The starting design is a nanobody (VHH) modelled against an anti-sigma factor antagonist from Amycolatopsis. It sits across a largely helical face of the target, using all three complementarity-determining regions (CDRs) and part of its framework.

Target sequence: MATAETGFSLTVSDGARVVVTGELDLVTSPKLQEALAELVEAGTPAIEADLTGVTFFDSSALNVLLQTQKLVGEREVTLTISPSRQVRRVIDLTGVAEQFTLA

Starting nanobody sequence: QVQLVESGGGLVQAGGSLRLSCAASGYIGNVFFMGWYRQAPGKERELVAGINLENGDTYYADSVKGRFTISRDNAKNTVYLQMNSLKPEDTAVYYCAAIDSTSNFRAYWGQGTQVTVSS

Backbone model:
């Protein structure tokens, strides 16, 4: 659990859903990468990344999502991303929305 | 500040090829993504091909996969779009863009270059 000072939180529920709140940056994005990679490695058929509470989202975080999408695309795994406004803005700015399944 | 200079557009017959170039200059150290985008009449601008400059990964619109290739020359800070097997539906203004990773992300756009594919 992230401290109140950072506001960052990442939880995994039902063995298939990763919920993130707060800032995704160079320091915190590795935690998202690890959580998503663990679900892919476990053979989770439908992974949900709930990023609706994400308030800051940089290139390190976008790279985690893109790398995870590439990994799931090589397997029988789906990744669905629920973006916050900030996450959606970054995805739209780069033009890579079609790489993802966005809820 | 990032400046982009595009070249290589023009008129070509269906089935033909063109190569677009986009040279980036200025404060490019924070640029993490460069891409080619196109806008056809009556359509929204769409990513055609992109490259992540941090790891070299490439991304393509489904409509161009197998026909277009994005590449880069790190020594010149230039990205290229090789467009083969061109179709009339590829007709559009093609824009180069560079996306930096500073807070709130910022996009820098070229002026655009027209590609026209005649049947």
């Amino acid at each position: 659990m992230a401290t109140a000072e950072t506001g960052f939180s990442l939880t995994v529920s039902d063995g298939a859903r990763v919920v993130v709140t707060g800032e995704l940056d160079l320091v915190t994005s590795p935690k998202l990468q690890e959580a998503l990679a663990e679900l892919v490695e476990a053979g989770t058929p439908a992974i949900e990344a709930d990023l609706t509470g994400v308030t800051f989202f940089d290139s390190s975080a976008l790279n985690v999502l893109l790398q995870t999408q590439k990994l799931v695309g090589e397997r029988e795994v789906t990744l669905t991303i629920s973006p916050s406004r900030q996450v959606r803005r970054v995805i739209d700015l780069t033009g890579v929305a079609e790489q993802f399944t966005l809820a | 500040q990032v400046q982009l200079v595009e070249s290589g557009g023009g008129l070509v017959q269906a089935g033909g090829s063109l190569r677009l170039s986009c040279a980036a200059s200025g404060y490019i150290g924070n640029v993490f993504f460069m891409g080619w985008y196109r806008q056809a009449p009556g359509k929204e601008r769409e990513l055609v091909a992109g490259i992540n400059l941090e790891n070299g990964d490439t991304y393509y619109a489904d409509s161009v996969k197998g026909r277009f290739t994005i590449s880069r020359d790190n020594a010149k800070n230039t990205v290229y779009l090789q467009m083969n097997s061109l179709k009339p539906e590829d007709t559009a203004v093609y824009y180069c863009a560079a996306i930096d990773s500073t807070s709130n992300f910022r996009a820098y756009w070229g002026q655009g270059t027209q590609v026209t594919v005649s049947s």

In CDR1, F32 rests against target S59 and L62, and F33 against target V96. In CDR2, N52 and E54 hydrogen-bond to target N63, while Y59 lies along target L66 and Q99. CDR3 places I99 on target T94, N104 beside target Q86 and R89, and F105 against target F57, D58, S59 and V90. Framework residues Y37 and L47 cover the target stretch from T94 to V96, and E46 sits near the similarly charged target E98.

All structures and binding effects here are computational predictions that only experiments could confirm. Each step mutates the parent sequence, meaning the best design up to that point. Residues belong to the nanobody unless marked as the target's.

## Step 1: position 99

Mutation of I to V at position 99 is computed to be strongly unfavorable. The CDR3 isoleucine leans on target T94, whereas the valine variant cannot be placed reliably on the target. Valine is just one carbon smaller, which suggests that this contact depends on the side chain's full reach.

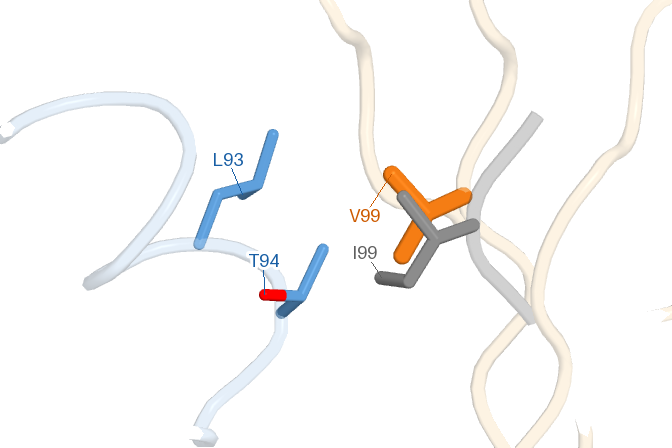
I to V at position 99, with the old side chain in gray, the new one in orange, and target L93 and T94 in blue. In every panel, a dashed line is a polar contact in that particular model; some don't hold up in repeat predictions, and the text doesn't count them.

## Step 2: position 59

In CDR2, Y to L at position 59 is computed to be unfavorable. Tyrosine spans target L66 and Q99, and with leucine the binding arrangement becomes uncertain. A broad ring with a polar tip may suit this mixed hydrophobic and polar surface better than a smaller aliphatic group.

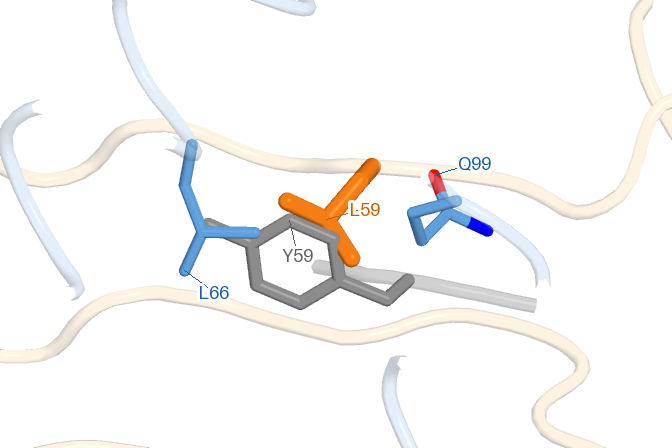
Y to L at position 59, beside target L66 and Q99.

## Step 3: position 105

Changing F to K at position 105 has a strongly unfavorable computed effect. The CDR3 ring nestles against target F57, D58, S59 and V90, but lysine yields no dependable model of the complex. Despite the nearby acidic target D58, the cost of partly burying a charge probably outweighs any attraction.

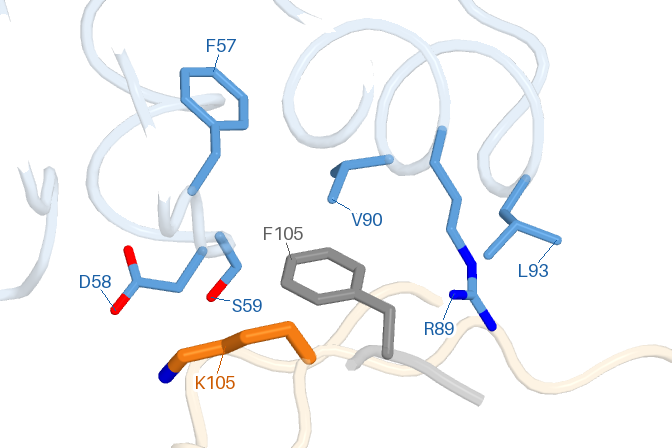
F to K at position 105, among target F57, D58, S59 and V90.

## Step 4: position 104

N to G at position 104 is computed to be neutral, and the parent sequence is kept. This CDR3 residue gives up its hydrogen bond to target Q86, while its backbone still bonds to target R89. The amide side chain therefore appears dispensable.

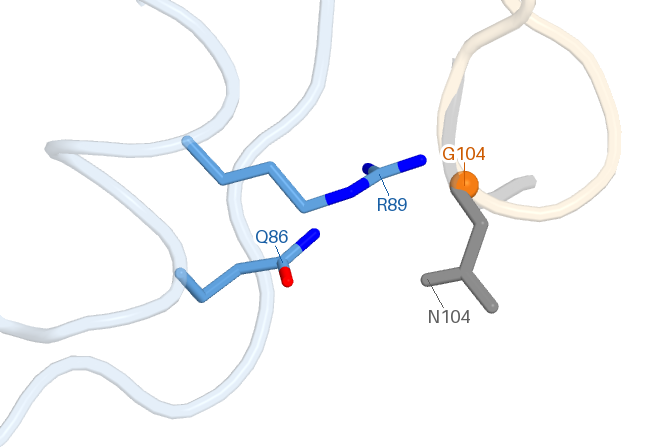
N to G at position 104, with target Q86 and R89.

## Step 5: position 106

The computed effect of R to Y at position 106 is negligible, so arginine stays. Neither residue makes a persistent contact with the target from this part of CDR3, which may explain why trading a charge for an aromatic ring matters so little.

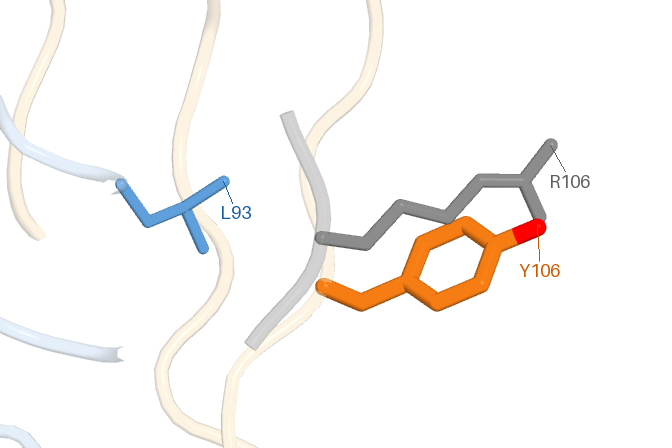
R to Y at position 106, shown with target L93.

## Step 6: position 101

S to G at position 101, also in CDR3, is computed to be neutral and is not adopted. Serine only grazes target S59, whereas glycine forms a main-chain hydrogen bond with that residue's backbone. Framework D62 also comes near target E98, and repulsion between these acids might offset the new bond.

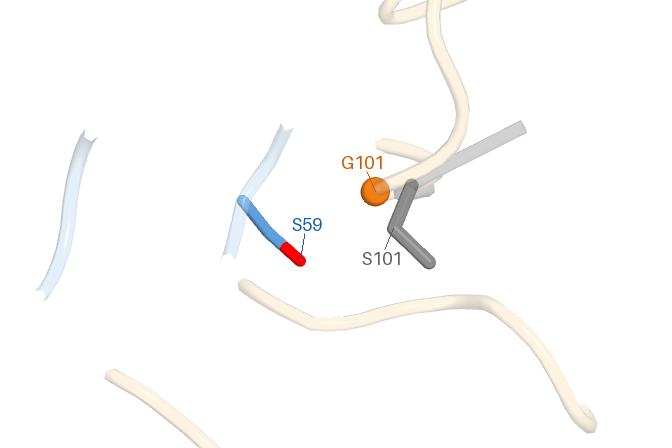
S to G at position 101, next to target S59.

## Step 7: position 32

In CDR1, F to I at position 32 is computed to be highly unfavorable. Phenylalanine covers target S59 and L62, while the isoleucine variant has no well-defined placement. Hydrophobicity alone seems insufficient here, and the reach or flat face of the ring is probably needed.

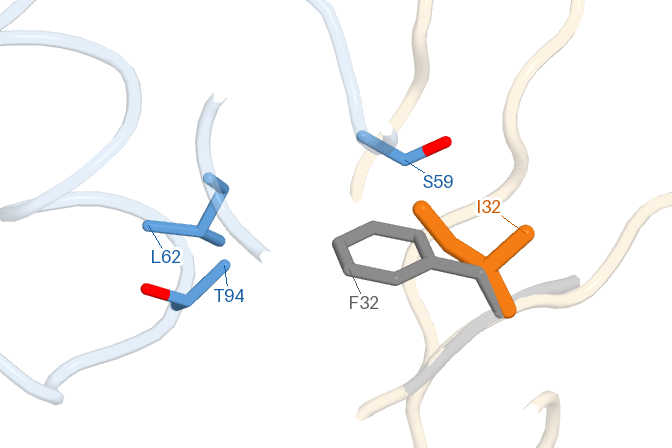
F to I at position 32, with the variant overlaid on the parent's pose near target S59, L62 and T94.

## Step 8: position 105

Mutation of F to Y at position 105 is computed to be strongly unfavorable. Only a hydroxyl is added, yet the fit against target F57, D58, S59 and V90 gives way to an uncertain complex. The site may lack room for the longer ring system, or a partner for its polar end.

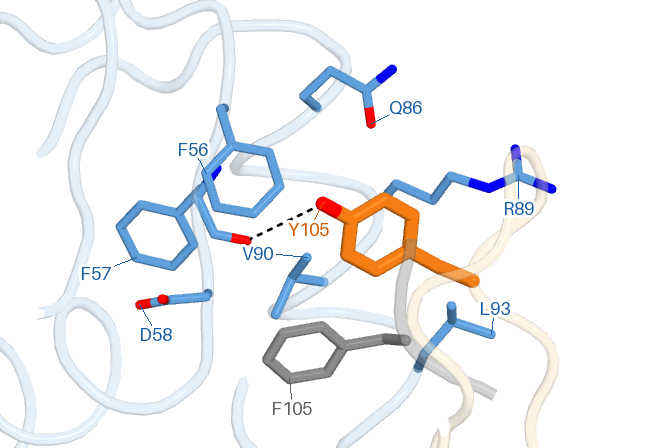
F to Y at position 105, with target residues including F57, D58, R89 and V90.

## Step 9: position 33

F to I at position 33 makes little computed difference and is not carried forward. The CDR1 ring rests on target V96, whereas isoleucine only brushes target T94 and V96. Y37 and I99 also lose their packing against target T94. New contacts may compensate: F32 meets target N63, and the backbones of Y60 and D62 hydrogen-bond to target Q99 and E98, respectively.

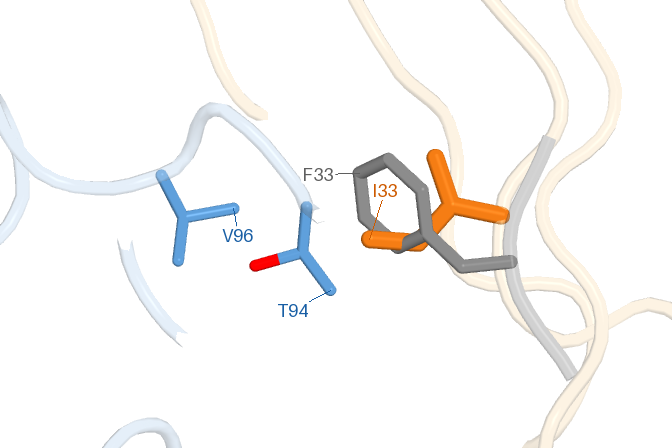
F to I at position 33, beside target T94 and V96.

## Step 10: position 105

Changing F to S at position 105 is computed to be unfavorable. No trustworthy arrangement emerges for the variant, so its contacts are unknown. A small polar side chain would presumably leave bare much of the surface that phenylalanine covers at target F57, D58, S59 and V90.

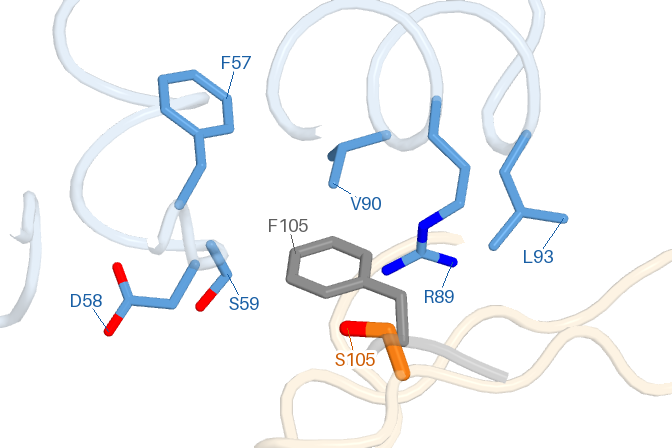
F to S at position 105, with the variant superimposed on the parent's pose among target F57, D58, S59 and V90.

## Step 11: position 55

N to A at position 55 is computed to be neutral, leaving the parent sequence unchanged. Both residues make only glancing contact with target Q67, so the asparagine amide seems to contribute little at this CDR2 position.

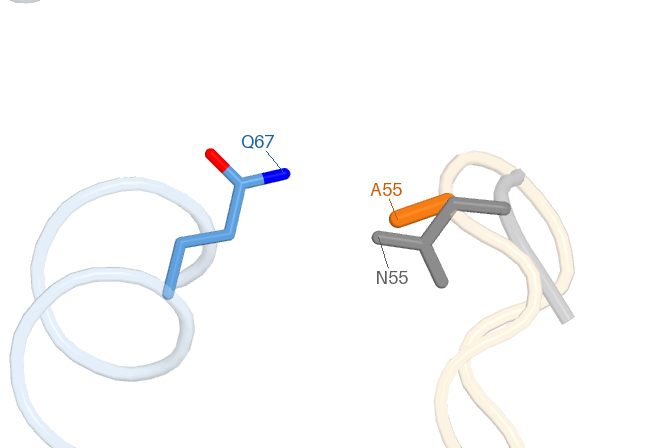
N to A at position 55, near target Q67.

## Step 12: position 55

N to I at position 55 is computed to be strongly favorable, and the variant becomes the parent sequence. Where asparagine scarcely reaches target Q67, isoleucine sits against both target N63 and Q67. Elsewhere, Y59 gains contact with target V96, and D62 approaches the like-charged target E98.

Since alanine brings no gain, the benefit probably comes from added nonpolar bulk rather than removal of the amide. Even polar helix residues offer carbon surfaces on which a hydrophobic side chain can rest.

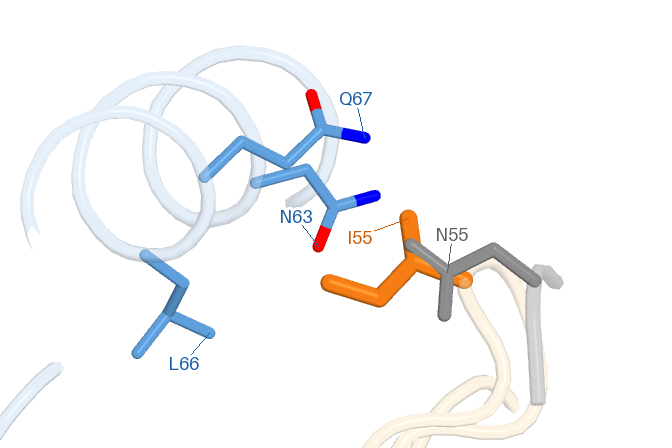
N to I at position 55, with target N63, L66 and Q67.

## Step 13: position 54

The computed effect of E to Q at position 54 is negligible, and glutamate is retained. Both side chains hydrogen-bond from CDR2 to target S59 and N63. As they are similar in length and only glutamate is charged, the charge appears unnecessary.

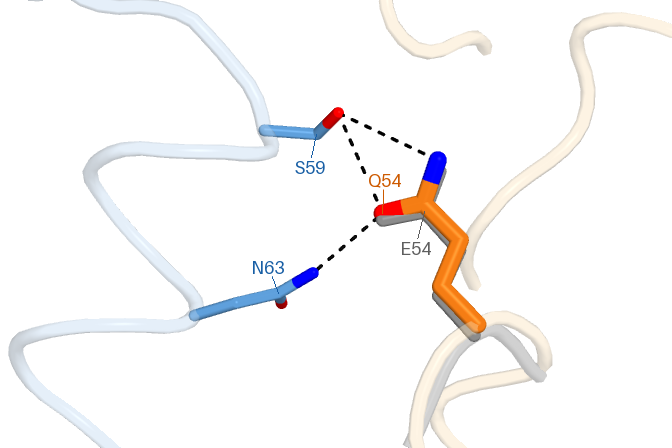
E to Q at position 54, beside target S59 and N63.

## Step 14: position 55

Mutation of I to K at position 55 is computed to be highly unfavorable. Isoleucine fits against target N63 and Q67, but the lysine variant cannot be positioned with any certainty. Lysine likely sacrifices compact nonpolar packing, and its charge may be unwelcome on a helical surface that also carries target K70.

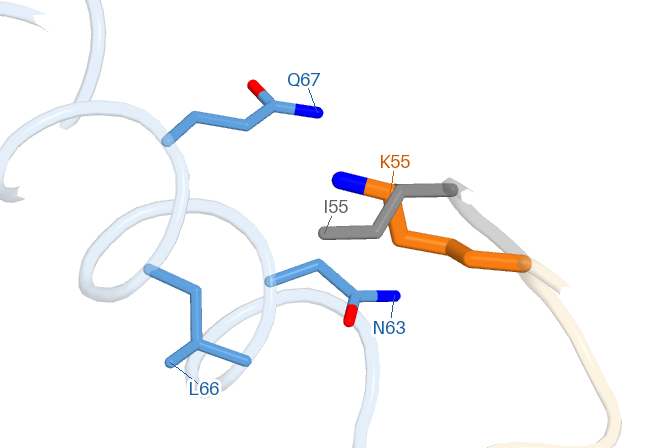
I to K at position 55, with target N63, L66 and Q67.

## Step 15: position 105

F to M at position 105 is computed to be favorable and joins I55 in the parent sequence. Just before this mutation, phenylalanine contacts target D58, S59, V90 and L93, and its backbone hydrogen-bonds to target R89. Methionine keeps all of these except the contact with target L93, while Y59 loses its contact with target V96.

The contacts alone do not explain the gain. One possibility, consistent with the lysine, tyrosine and serine results, is that the site prefers a sizeable nonpolar group and accommodates a flexible one more easily.

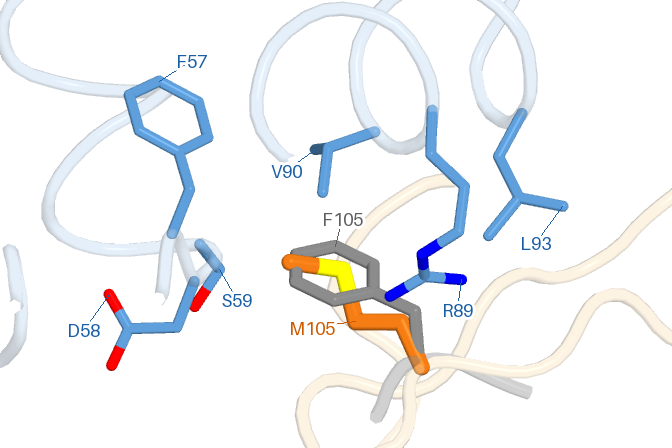
F to M at position 105, among target D58, S59, R89, V90 and L93.

## Step 16: position 55

Changing I to L at position 55 is computed to be neutral, so isoleucine remains. Leucine likewise rests on target N63 and Q67, although neighboring E54 loses its hydrogen bond to target S59. Nonpolar size seems more important here than where the side chain branches.

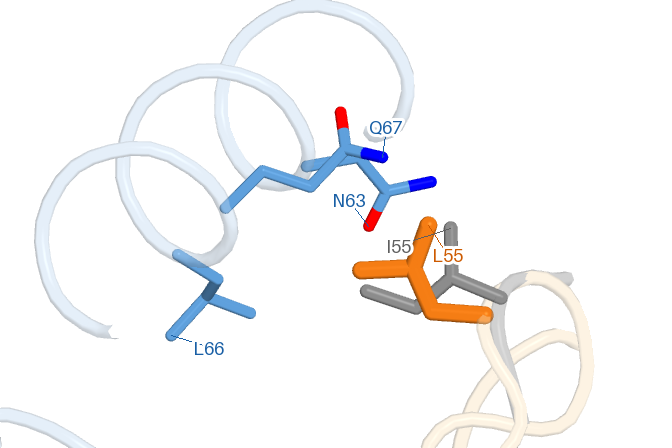
I to L at position 55, alongside target N63, L66 and Q67.

## Step 17: position 54

E to N at position 54 has an unfavorable computed effect. The hydrogen bonds to target S59 and N63 are replaced by a faint contact with target N63, and F32 no longer rests on target T94. Because glutamine is tolerated, the likely cause is asparagine's shorter reach.

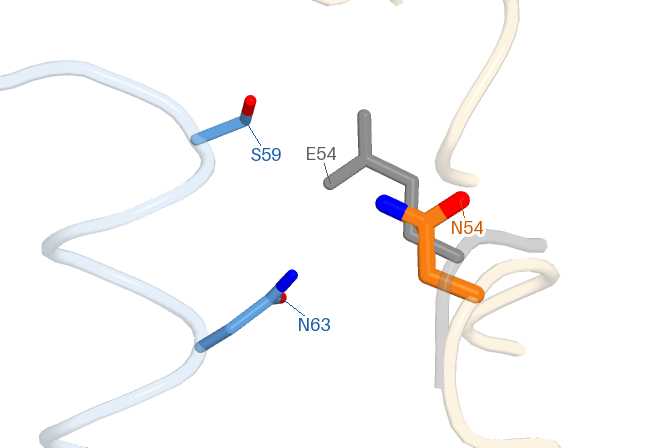
E to N at position 54, near target S59 and N63.

## Step 18: position 59

Y to R at position 59 is computed to be unfavorable. Arginine stays against target Q99 but exchanges target L66 for target V96. F33 loses its contact with target V96, and Y37 gives up both its packing and its hydrogen bond at target T94, bonding instead to the backbone of target L93. N104 gains a hydrogen bond to target Q86, apparently without making up the loss. Together with the leucine result, this suggests that the tyrosine ring helps seat the surrounding interface.

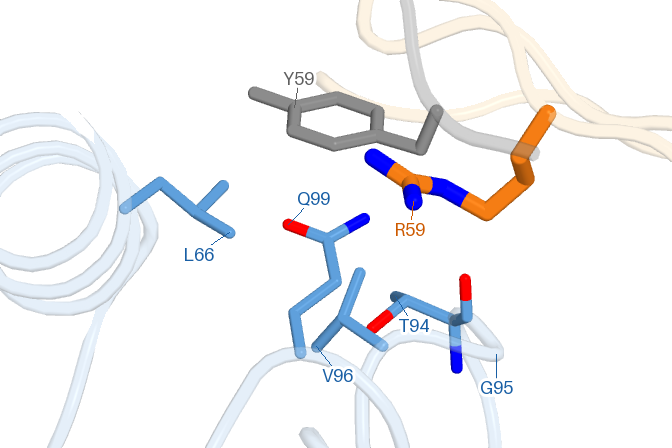
Y to R at position 59, with target L66, T94, V96 and Q99.

## The final design and the target's preferences

The best design carries N to I at position 55 and F to M at position 105. It is computed to be much more favorable than the starting design, and its interface is predicted with confidence.

Final nanobody sequence: QVQLVESGGGLVQAGGSLRLSCAASGYIGNVFFMGWYRQAPGKERELVAGINLEIGDTYYADSVKGRFTISRDNAKNTVYLQMNSLKPEDTAVYYCAAIDSTSNMRAYWGQGTQVTVSS

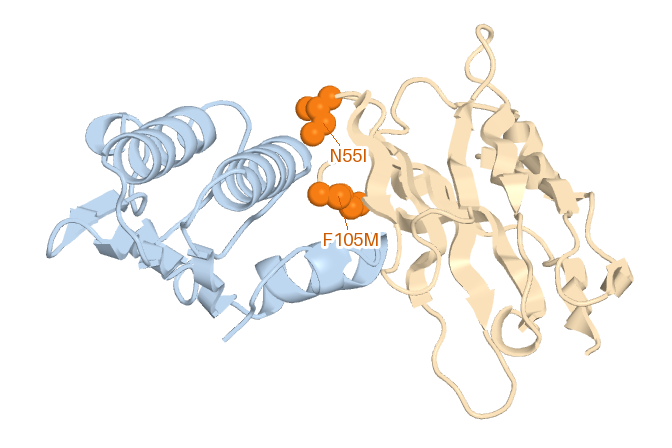
The whole final complex, with the target in pale blue, the nanobody in pale orange, and side chains that differ from the start as orange spheres.

The predictions favor closely fitted, mostly nonpolar side chains at the positions that carry this interface. These are phenylalanine at 32 against target S59, L62 and T94; isoleucine or leucine at 55 against target N63 and Q67; tyrosine at 59 across target L66 and Q99; isoleucine at 99 on target L93 and T94; and methionine, ahead of phenylalanine, at 105 beside target D58, S59 and V90. At 54, they favor glutamate or glutamine, both long enough to hydrogen-bond to target S59 and N63.

In the final model, Y37 and L47 also cover target T94 to V96, N52 bonds to target N63, and D57 forms a salt bridge with target K70, although no mutation tests these roles. Positions 33, 101, 104 and 106 each tolerate the substitution tried, without gain.

For predicted binding, the changes to avoid are shortening the side chain at 54 or 99, replacing the ring at 32 or 59, placing lysine at 55 or 105, and introducing a hydroxyl-bearing serine or tyrosine at 105.